Q: The target is the ETS domain-containing protein from Didymodactylos carnosus.

Target sequence: MDDTTLLPTTPTRMLSRLVDIADWLVVDGTTKRKRRPYLHEFLRRLLDNPKCHDLATYIDPQKGIFKLHKPDTVADLWKYIKGRNSKKRMTYGNFSRGIRYYYPKEVMNAIPGQFTYCFGPQSGFGKLWGPCSQ

Starting minibinder: MKKEEEPYIQIIVDFETKEAAEELAKLLKKKKISKKWRKNMKVTEYILEPGEKVYAVTLGSGLGIEVLFKSPYENLEELAKDVIKEAKEAE

Structure prediction before any mutation:
């Protein structure tokens, strides 16, 4: 029922004690060292993690379209995982603004729908990776 | 041991007015943000959603987009310090 990885009723500062950053790191393809994810890499890992399905799920996995079910919690989690600028709380508005800056880079594609987003080709979706739970 | 940043990130700070974005850019220059960031610093107009125009100070280029949020920073001086701190951490 409840996702033990994330506690949706837990404030952001409590997330730091419950979330293991190591589970979110990515291996850099060039340096081969672990690093914190970029936002689109975070979103991919969020969606690929069955423990996070109450936070976000694909609604059209073949097109890479997904929805955030608890957008404030996702923003809080992202703030914690990226590890920078940690003194200030990240609102969903600020989080979604980050996604919208991906639109001109085609890392994300604009689509209609509240809390609804789409991976774009420059994220590697469709060529380098796709949804694991097809 | 060593940290290497690849790909190179882009830092973005946006505002509702061009004047505020230009003020931040001036502050970053005055505070001697490092040359690698100043070299690519620009103020750009974006439409993030229908009816919302913003003016963004962008630093660097890359897929690792880092947006710093203006609303917690009513004081541009504090925002500039945080931008410089973020830039140093990304070097």
């Amino acid at each position: 029922m409840d996702d033990t990885t994330l506690l949706p009723t837990t404030p952001t500062r409590m997330l730091s004690r419950l979330v293991d950053i190591a589970d979110w790191l990515v291996v850099d393809g060039t340096t081969k060292r672990k690093r914190r994810p970029y936002l689109h890499e975070f979103l991919r890992r969020l969606l690929d993690n069955p423990k996070c399905h109450d936070l976000a799920t694909y609604i059209d996995p073949q097109k890479g379209i997904f929805k955030l079910h608890k957008p404030d919690t996702v923003a809080d989690l992202w703030k914690y995982i990226k590890g920078r600028n940690s003194k200030k709380r990240m609102t969903y508005g600020n989080f979604s603004r980050g996604i919208r800056y991906y639109y001109p880079k085609e890392v994300m594609n604009a689509i209609p729908g509240q809390f609804t987003y789409c991976f774009g080709p420059q994220s590697g979706f469709g060529k380098l990776w796709g949804p694991c739970s097809q | 041991m060593k940290k290497e940043e690849e790909p190179y990130i882009q830092i973005i700070v946006d505002f509702e007015t061009k004047e505020a974005a230009e003020e931040l850019a001036k502050l970053l220059k005055k505070k001697k943000i490092s040359k690698k960031w100043r070299k690519n610093m620009k103020v750009t107009e974006y439409i993030l959603e229908p009816g919302e125009k913003v003016y963004a100070v962008t630093l660097g280029s890359g897929l690792g987009i880092e947006v710093l949020f203006k609303s917690p920073y009513e004081n541009l001086e504090e925002l500039a310090k945080d931008v410089i701190k973020e830039a140093k951490e990304a070097e």

A: All structures and binding effects discussed here are computed predictions, not measurements.

Q: What happens with tryptophan in place of both Glu4 and Glu6 in the binder?

A: Both sit in a loop, where Glu4 grazes target Thr31 and Glu6 has no lasting contact. Predicted binding is much weaker. The variant cannot be placed reliably on the target, and the sparse original contacts don't explain why.

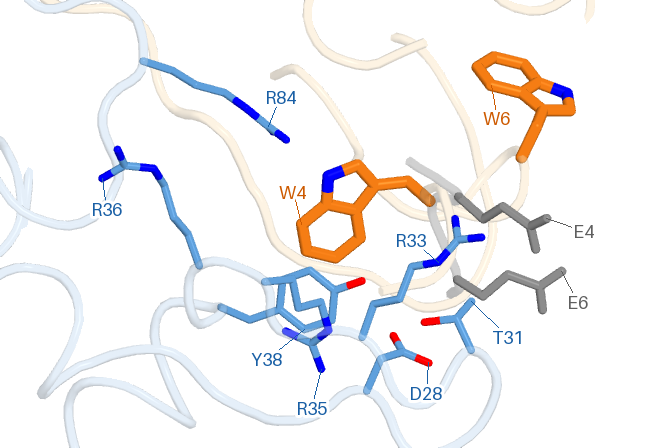
Tryptophan in place of Glu4 and Glu6, overlaid on the earlier pose near target Thr31 and Arg33, with old side chains gray, new ones orange and target residues blue. Each close-up shows one of several predicted models, with close polar atoms joined by dashes; the text goes by what most predictions agree on, which may be fewer bonds.

Q: How about tryptophan in place of Glu49 and alanine in place of Phe69?

A: On the binder's strands, Glu49 forms a salt bridge with target Arg100, and Phe69 rests against target Asn94. Computed binding drops sharply. No dependable pose emerges; losing the charge pair, the aromatic packing or both could be responsible.

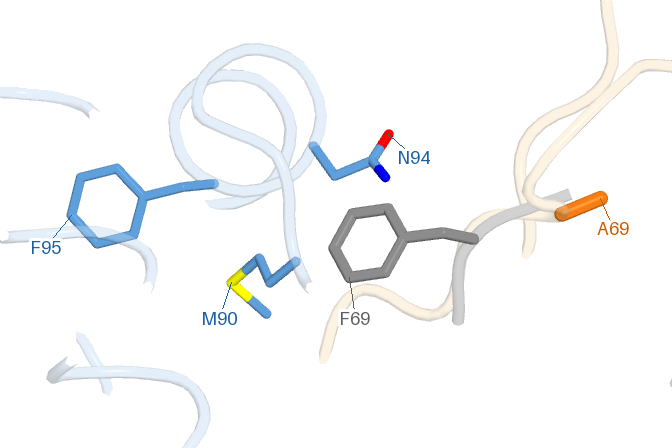
Alanine in place of Phe69, overlaid on the earlier pose near target Met90, Asn94 and Phe95.

Q: And glutamate in place of Ala56, with phenylalanine in place of Ala90?

A: Binder Ala56, on strand 3, touches target Tyr101, while helical Ala90 just reaches target Arg84. This variant ranks far worse. Its placement is uncertain, but a charge crowded against that tyrosine may be costly.

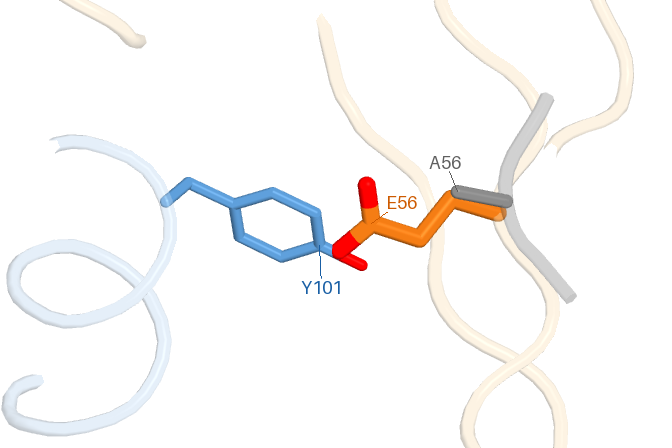
Glutamate in place of Ala56, overlaid on the earlier pose beside target Tyr101.

Q: What about tryptophan in place of Glu6 and lysine in place of Tyr46?

A: Binder Glu6 has no regular partner, whereas Tyr46, on strand 2, lies against target Tyr101 and Pro104. The pair is expected to hurt badly, and gives no trustworthy pose. Lost ring packing is plausible, though the same tryptophan appears in an earlier losing variant.

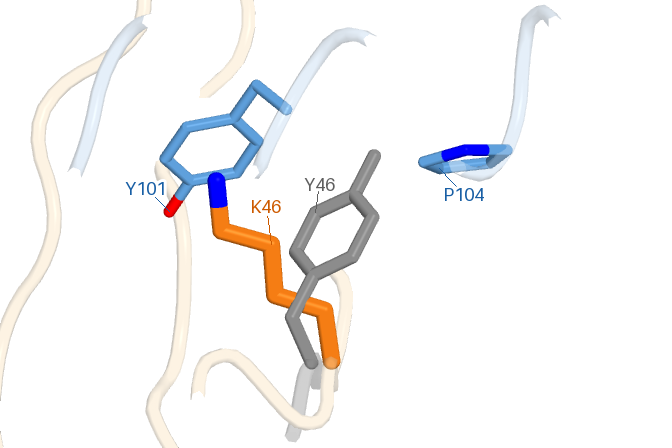
Lysine in place of Tyr46, overlaid on the earlier pose near target Tyr101 and Pro104.

Q: What does serine in place of Pro7 do alongside isoleucine in place of Gly64?

A: The binder's loop residue Pro7 makes no consistent contact, and Gly64, on strand 4, brushes target Tyr38. Computed binding goes down. Ile64 packs against that tyrosine, but the binder shifts: its Leu68 meets target Arg97 and its Phe69 leaves target Asn94. The rearrangement may cost more than the added packing returns.

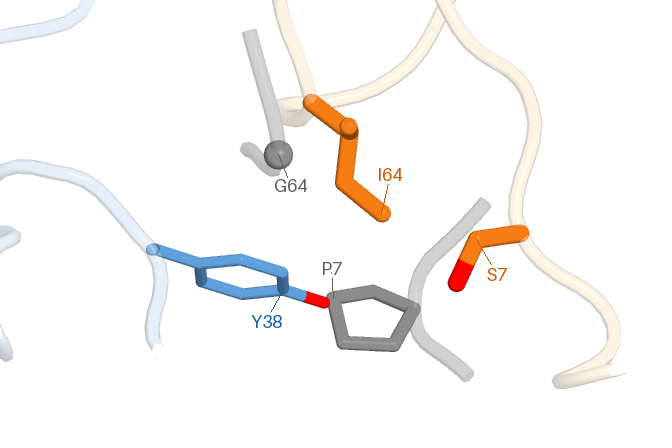
Isoleucine in place of Gly64 and serine in place of Pro7, with target Tyr38.

Q: Suppose the binder has glutamate in place of Ile12 and aspartate in place of Glu89?

A: Ile12, on strand 1, presses against target Tyr101; helical Glu89 skims target Arg84. Predicted binding is weaker. With no reliable pose the cause is tentative, but a carboxylate probably suits the ring less than a hydrocarbon does.

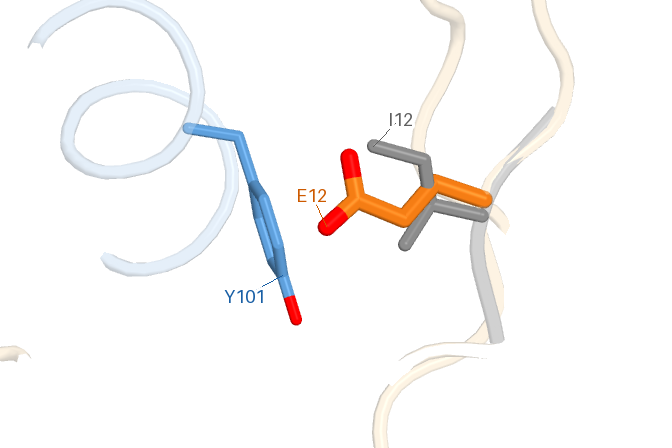
Glutamate in place of Ile12, overlaid on the earlier pose beside target Tyr101.

Q: And alanine in place of Ile12, with glycine in place of Glu66?

A: Binder Ile12 contacts target Tyr101, and Glu66, on strand 4, pairs with target Lys82 and Arg84. The result ranks far worse, with no settled pose. Trimming both side chains presumably sacrifices packing and salt bridges, and glycine may loosen the strand.

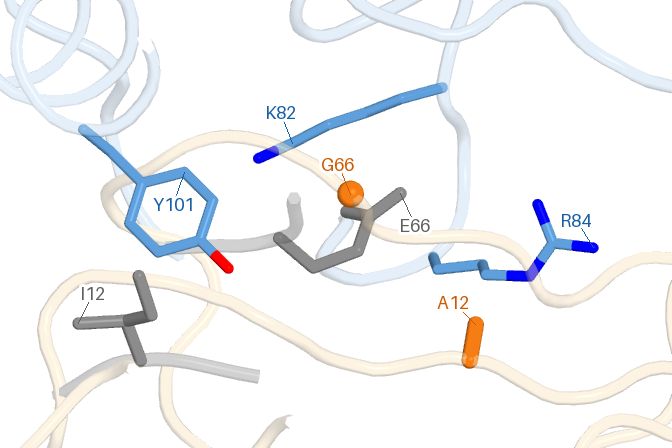
Glycine in place of Glu66 and alanine in place of Ile12, with target Lys82, Arg84 and Tyr101.

Q: What about serine in place of Lys2 and aspartate in place of Pro72?

A: Both are binder loop residues: Lys2 has no stable contact, and Pro72 leans on target Lys88. Predicted binding is much stronger, making this the best design so far. The pose shifts, Asp72 only grazes that lysine, and binder Ala56 and Tyr73 lose their packing against target Tyr101 and Lys88, respectively. These contacts don't explain the gain, though a more negative binder may suit this basic surface.

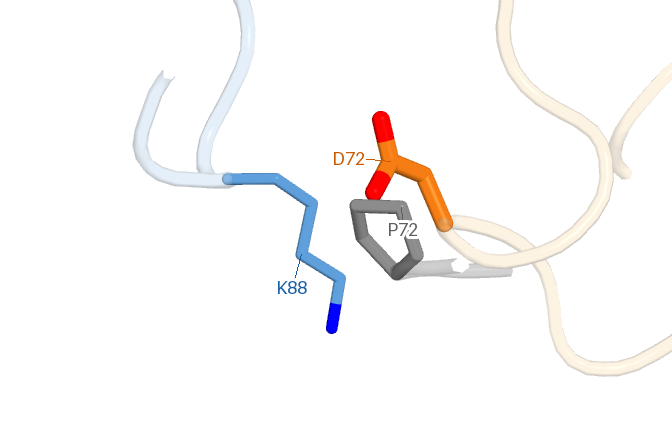
Aspartate in place of Pro72, with target Lys88.

Q: Keeping those mutations, what of tyrosine in place of Ile12 and tryptophan in place of Tyr46?

A: Both binder residues sit against target Tyr101. Computed binding falls steeply. The pose is unresolved, but two larger side chains may overcrowd the space around that ring.

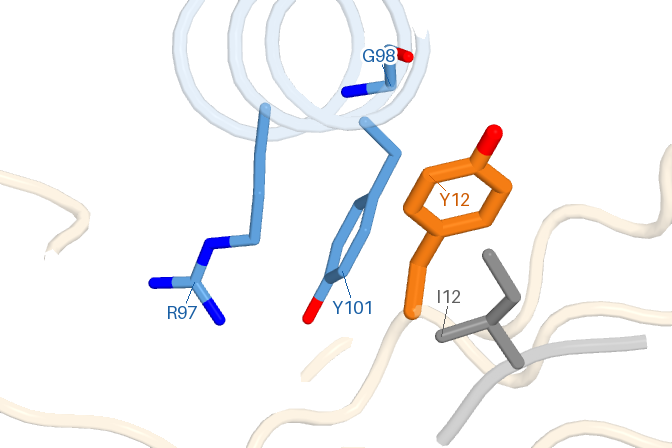
Tyrosine in place of Ile12, overlaid on the earlier pose near target Arg97, Gly98 and Tyr101.

Q: How does methionine in place of Glu66 fare with asparagine in place of Glu86?

A: Binder Glu66 forms salt bridges with target Lys82 and Arg84, and Glu86, on the binder's helix 3, shares that arginine. The variant ranks worse. Neither neutral replacement keeps a steady contact, suggesting that this patch favors negative charge.

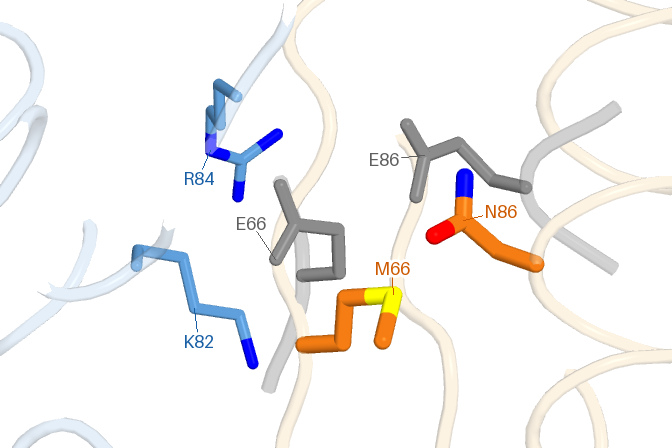
Methionine in place of Glu66 and asparagine in place of Glu86, with target Lys82 and Arg84.

Q: And methionine in place of Glu52, plus alanine in place of Gly64?

A: Binder Glu52, on strand 3, bridges target Arg97 and Arg100; Gly64 lightly touches target Tyr38 and Tyr102. These mutations are expected to hurt greatly, and leave the pose uncertain. Lost salt bridges could explain it, though binder position 64 may also lack room for a side chain.

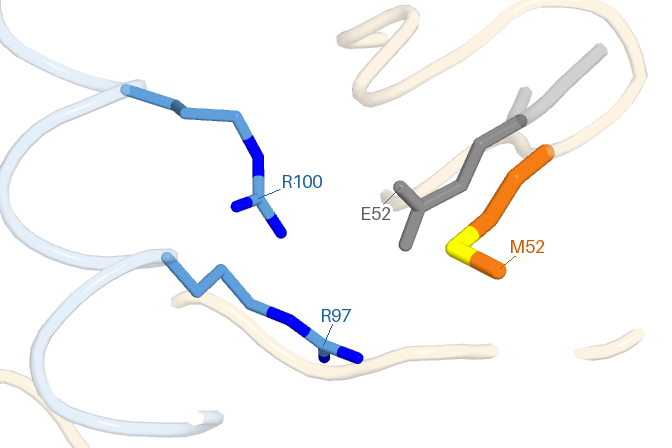
Methionine in place of Glu52, overlaid on the earlier pose near target Arg97 and Arg100.

Q: What happens with lysine in place of Ser2 and glutamate in place of Tyr8?

A: In the binder's opening loop, Ser2 has no lasting partner and Tyr8 lies against target Tyr38. Computed binding goes up, and this becomes the best design so far. Lys2 remains unengaged, while Glu8 packs against and hydrogen-bonds to target Thr30, despite the like charge of target Asp28 nearby. Binder Val54 and Phe69 gain packing with target Arg97 and Met90, respectively. Together these contacts may outweigh the repulsion.

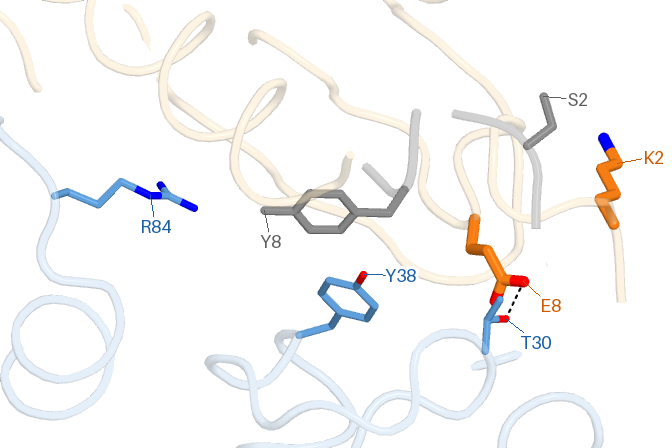
Glutamate in place of Tyr8 and lysine in place of Ser2, with target Thr30, Tyr38 and Arg84.

Q: From there, what about phenylalanine in place of Ala56 and glutamate in place of Ile65?

A: Binder Ala56 now only brushes target Tyr101, while Ile65, on strand 4, nestles among target Tyr101, Tyr102 and Lys105. Predicted binding weakens. Among other new contacts, Phe56 reaches target Tyr101 and Glu65 pairs with target Lys105. However, binder Ile12 leaves target Tyr101, binder Glu52 loses target Arg100, and binder Glu8 loses its hydrogen bond to target Thr30. The gains apparently fail to cover the losses.

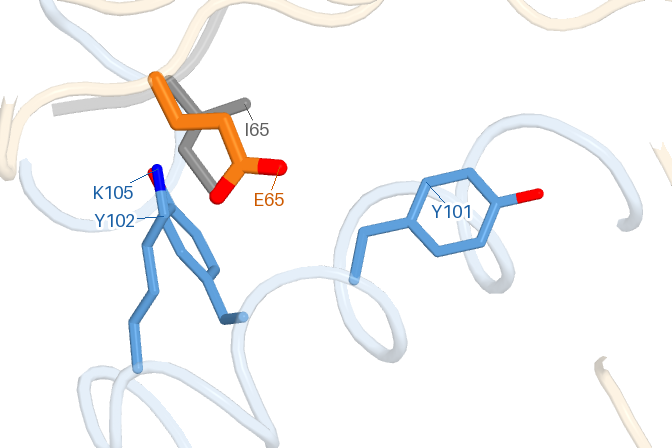
Glutamate in place of Ile65, with target Tyr101, Tyr102 and Lys105.

Q: And histidine in place of Val67, with lysine in place of Leu68?

A: On binder strand 4, Val67 contacts target Gly98 and Tyr101 and makes a backbone hydrogen bond to target Arg84, which Leu68 also touches. This ranks far worse. His67 lies against target Arg97 and Tyr101, but Lys68 finds no steady partner. Binder Val54 and Phe69 lose target Arg97, and binder Ser71 loses target Asn94. Histidine may fit poorly, and the arginine beside Lys68 may repel it.

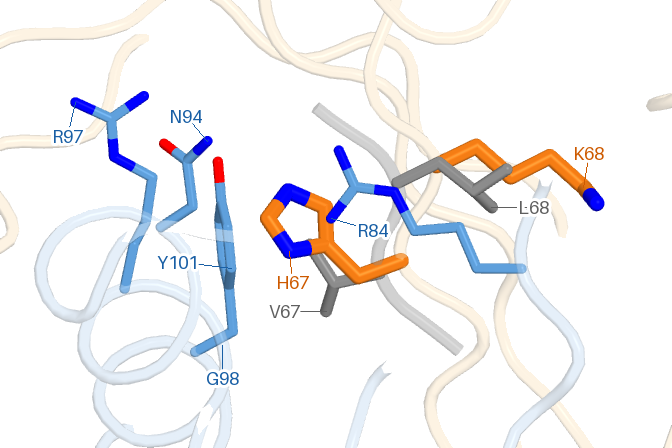
Histidine in place of Val67 and lysine in place of Leu68, with target Arg84, Arg97 and Tyr101.

Q: What follows from glutamine in place of Leu48 and glutamate in place of Asp82?

A: Binder Leu48, on strand 2, spans target Arg97, Arg100 and Tyr101; helical Asp82 hydrogen-bonds to the backbone of target Asn85. Computed binding goes down markedly. Glu82 keeps that bond, but Gln48 retains only target Arg97, and binder Glu52, Val54 and Phe69 also lose contacts. Reduced hydrophobic packing seems the likelier cause.

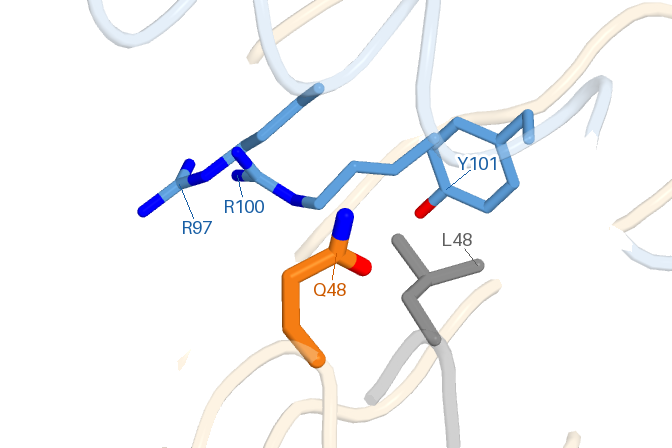
Glutamine in place of Leu48, with target Arg97, Arg100 and Tyr101.

Q: How about alanine in place of Ser71 and asparagine in place of Glu78?

A: The binder's loop residue Ser71 hydrogen-bonds to target Asn94, and helical Glu78 skims target Lys87. Predicted binding is far weaker. The binder shifts, leaving Ala71 grazing target Thr31 and Asn78 unengaged; its Glu49 and Phe69 lose packing with target Arg100 and Met90, respectively. The serine hydroxyl may help hold the pose.

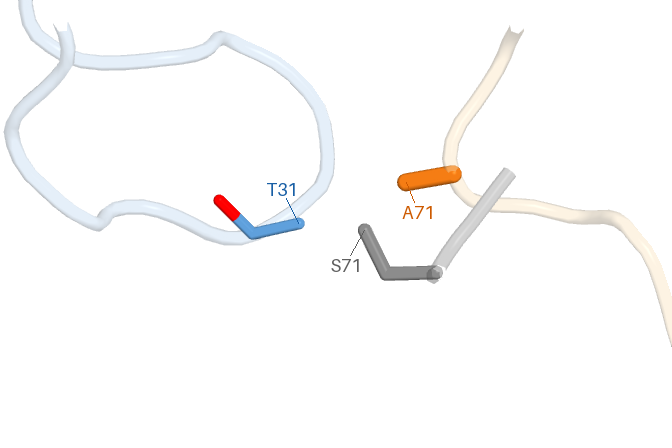
Alanine in place of Ser71 near target Thr31, with the old binder overlaid on the new pose.

Q: Which design is best overall?

A: The one with glutamate in place of Tyr8 and aspartate in place of Pro72, with Lys2 restored. It ranks far better than the start and its interface is confidently predicted, though neither mutation is assessed alone.

Final sequence: MKKEEEPEIQIIVDFETKEAAEELAKLLKKKKISKKWRKNMKVTEYILEPGEKVYAVTLGSGLGIEVLFKSDYENLEELAKDVIKEAKEAE

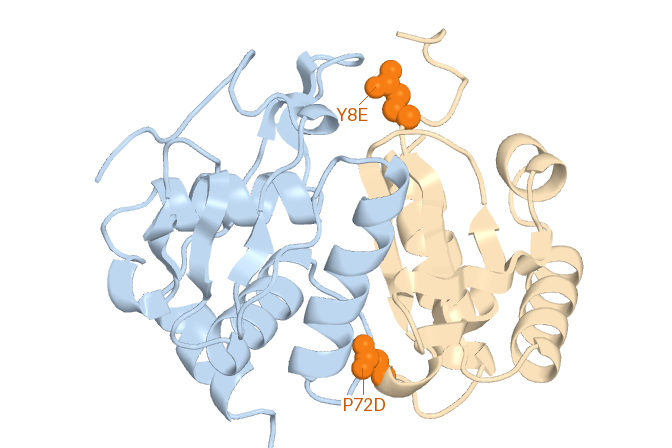
The final complex, with the target pale blue, the binder pale orange and its changed side chains, Glu8 and Asp72, as orange spheres.

Q: What does this target want from a binder?

A: The predictions favor snug hydrophobic packing around target Tyr101, supplied by binder Ile12, Tyr46, Leu48, Ile65 and Val67, with Phe69 against target Met90, Asn94 and Arg97. Around that they favor acids: binder Asp14, Glu49 and Glu52 facing target Arg97 and Arg100, and binder Glu66 and Glu86 facing the target's Lys82 and Arg84 patch. Polar loop residues add hydrogen bonds, from binder Glu8 to target Thr30 and from binder Ser71 and Asp72 to target Asn94.

Because the mutations come in pairs, individual roles remain inferences. Still, the predictions argue against charged, polar or oversized replacements in the hydrophobic cluster, trimming its side chains, neutralizing the salt-bridging acids, or adding a side chain at binder Gly64.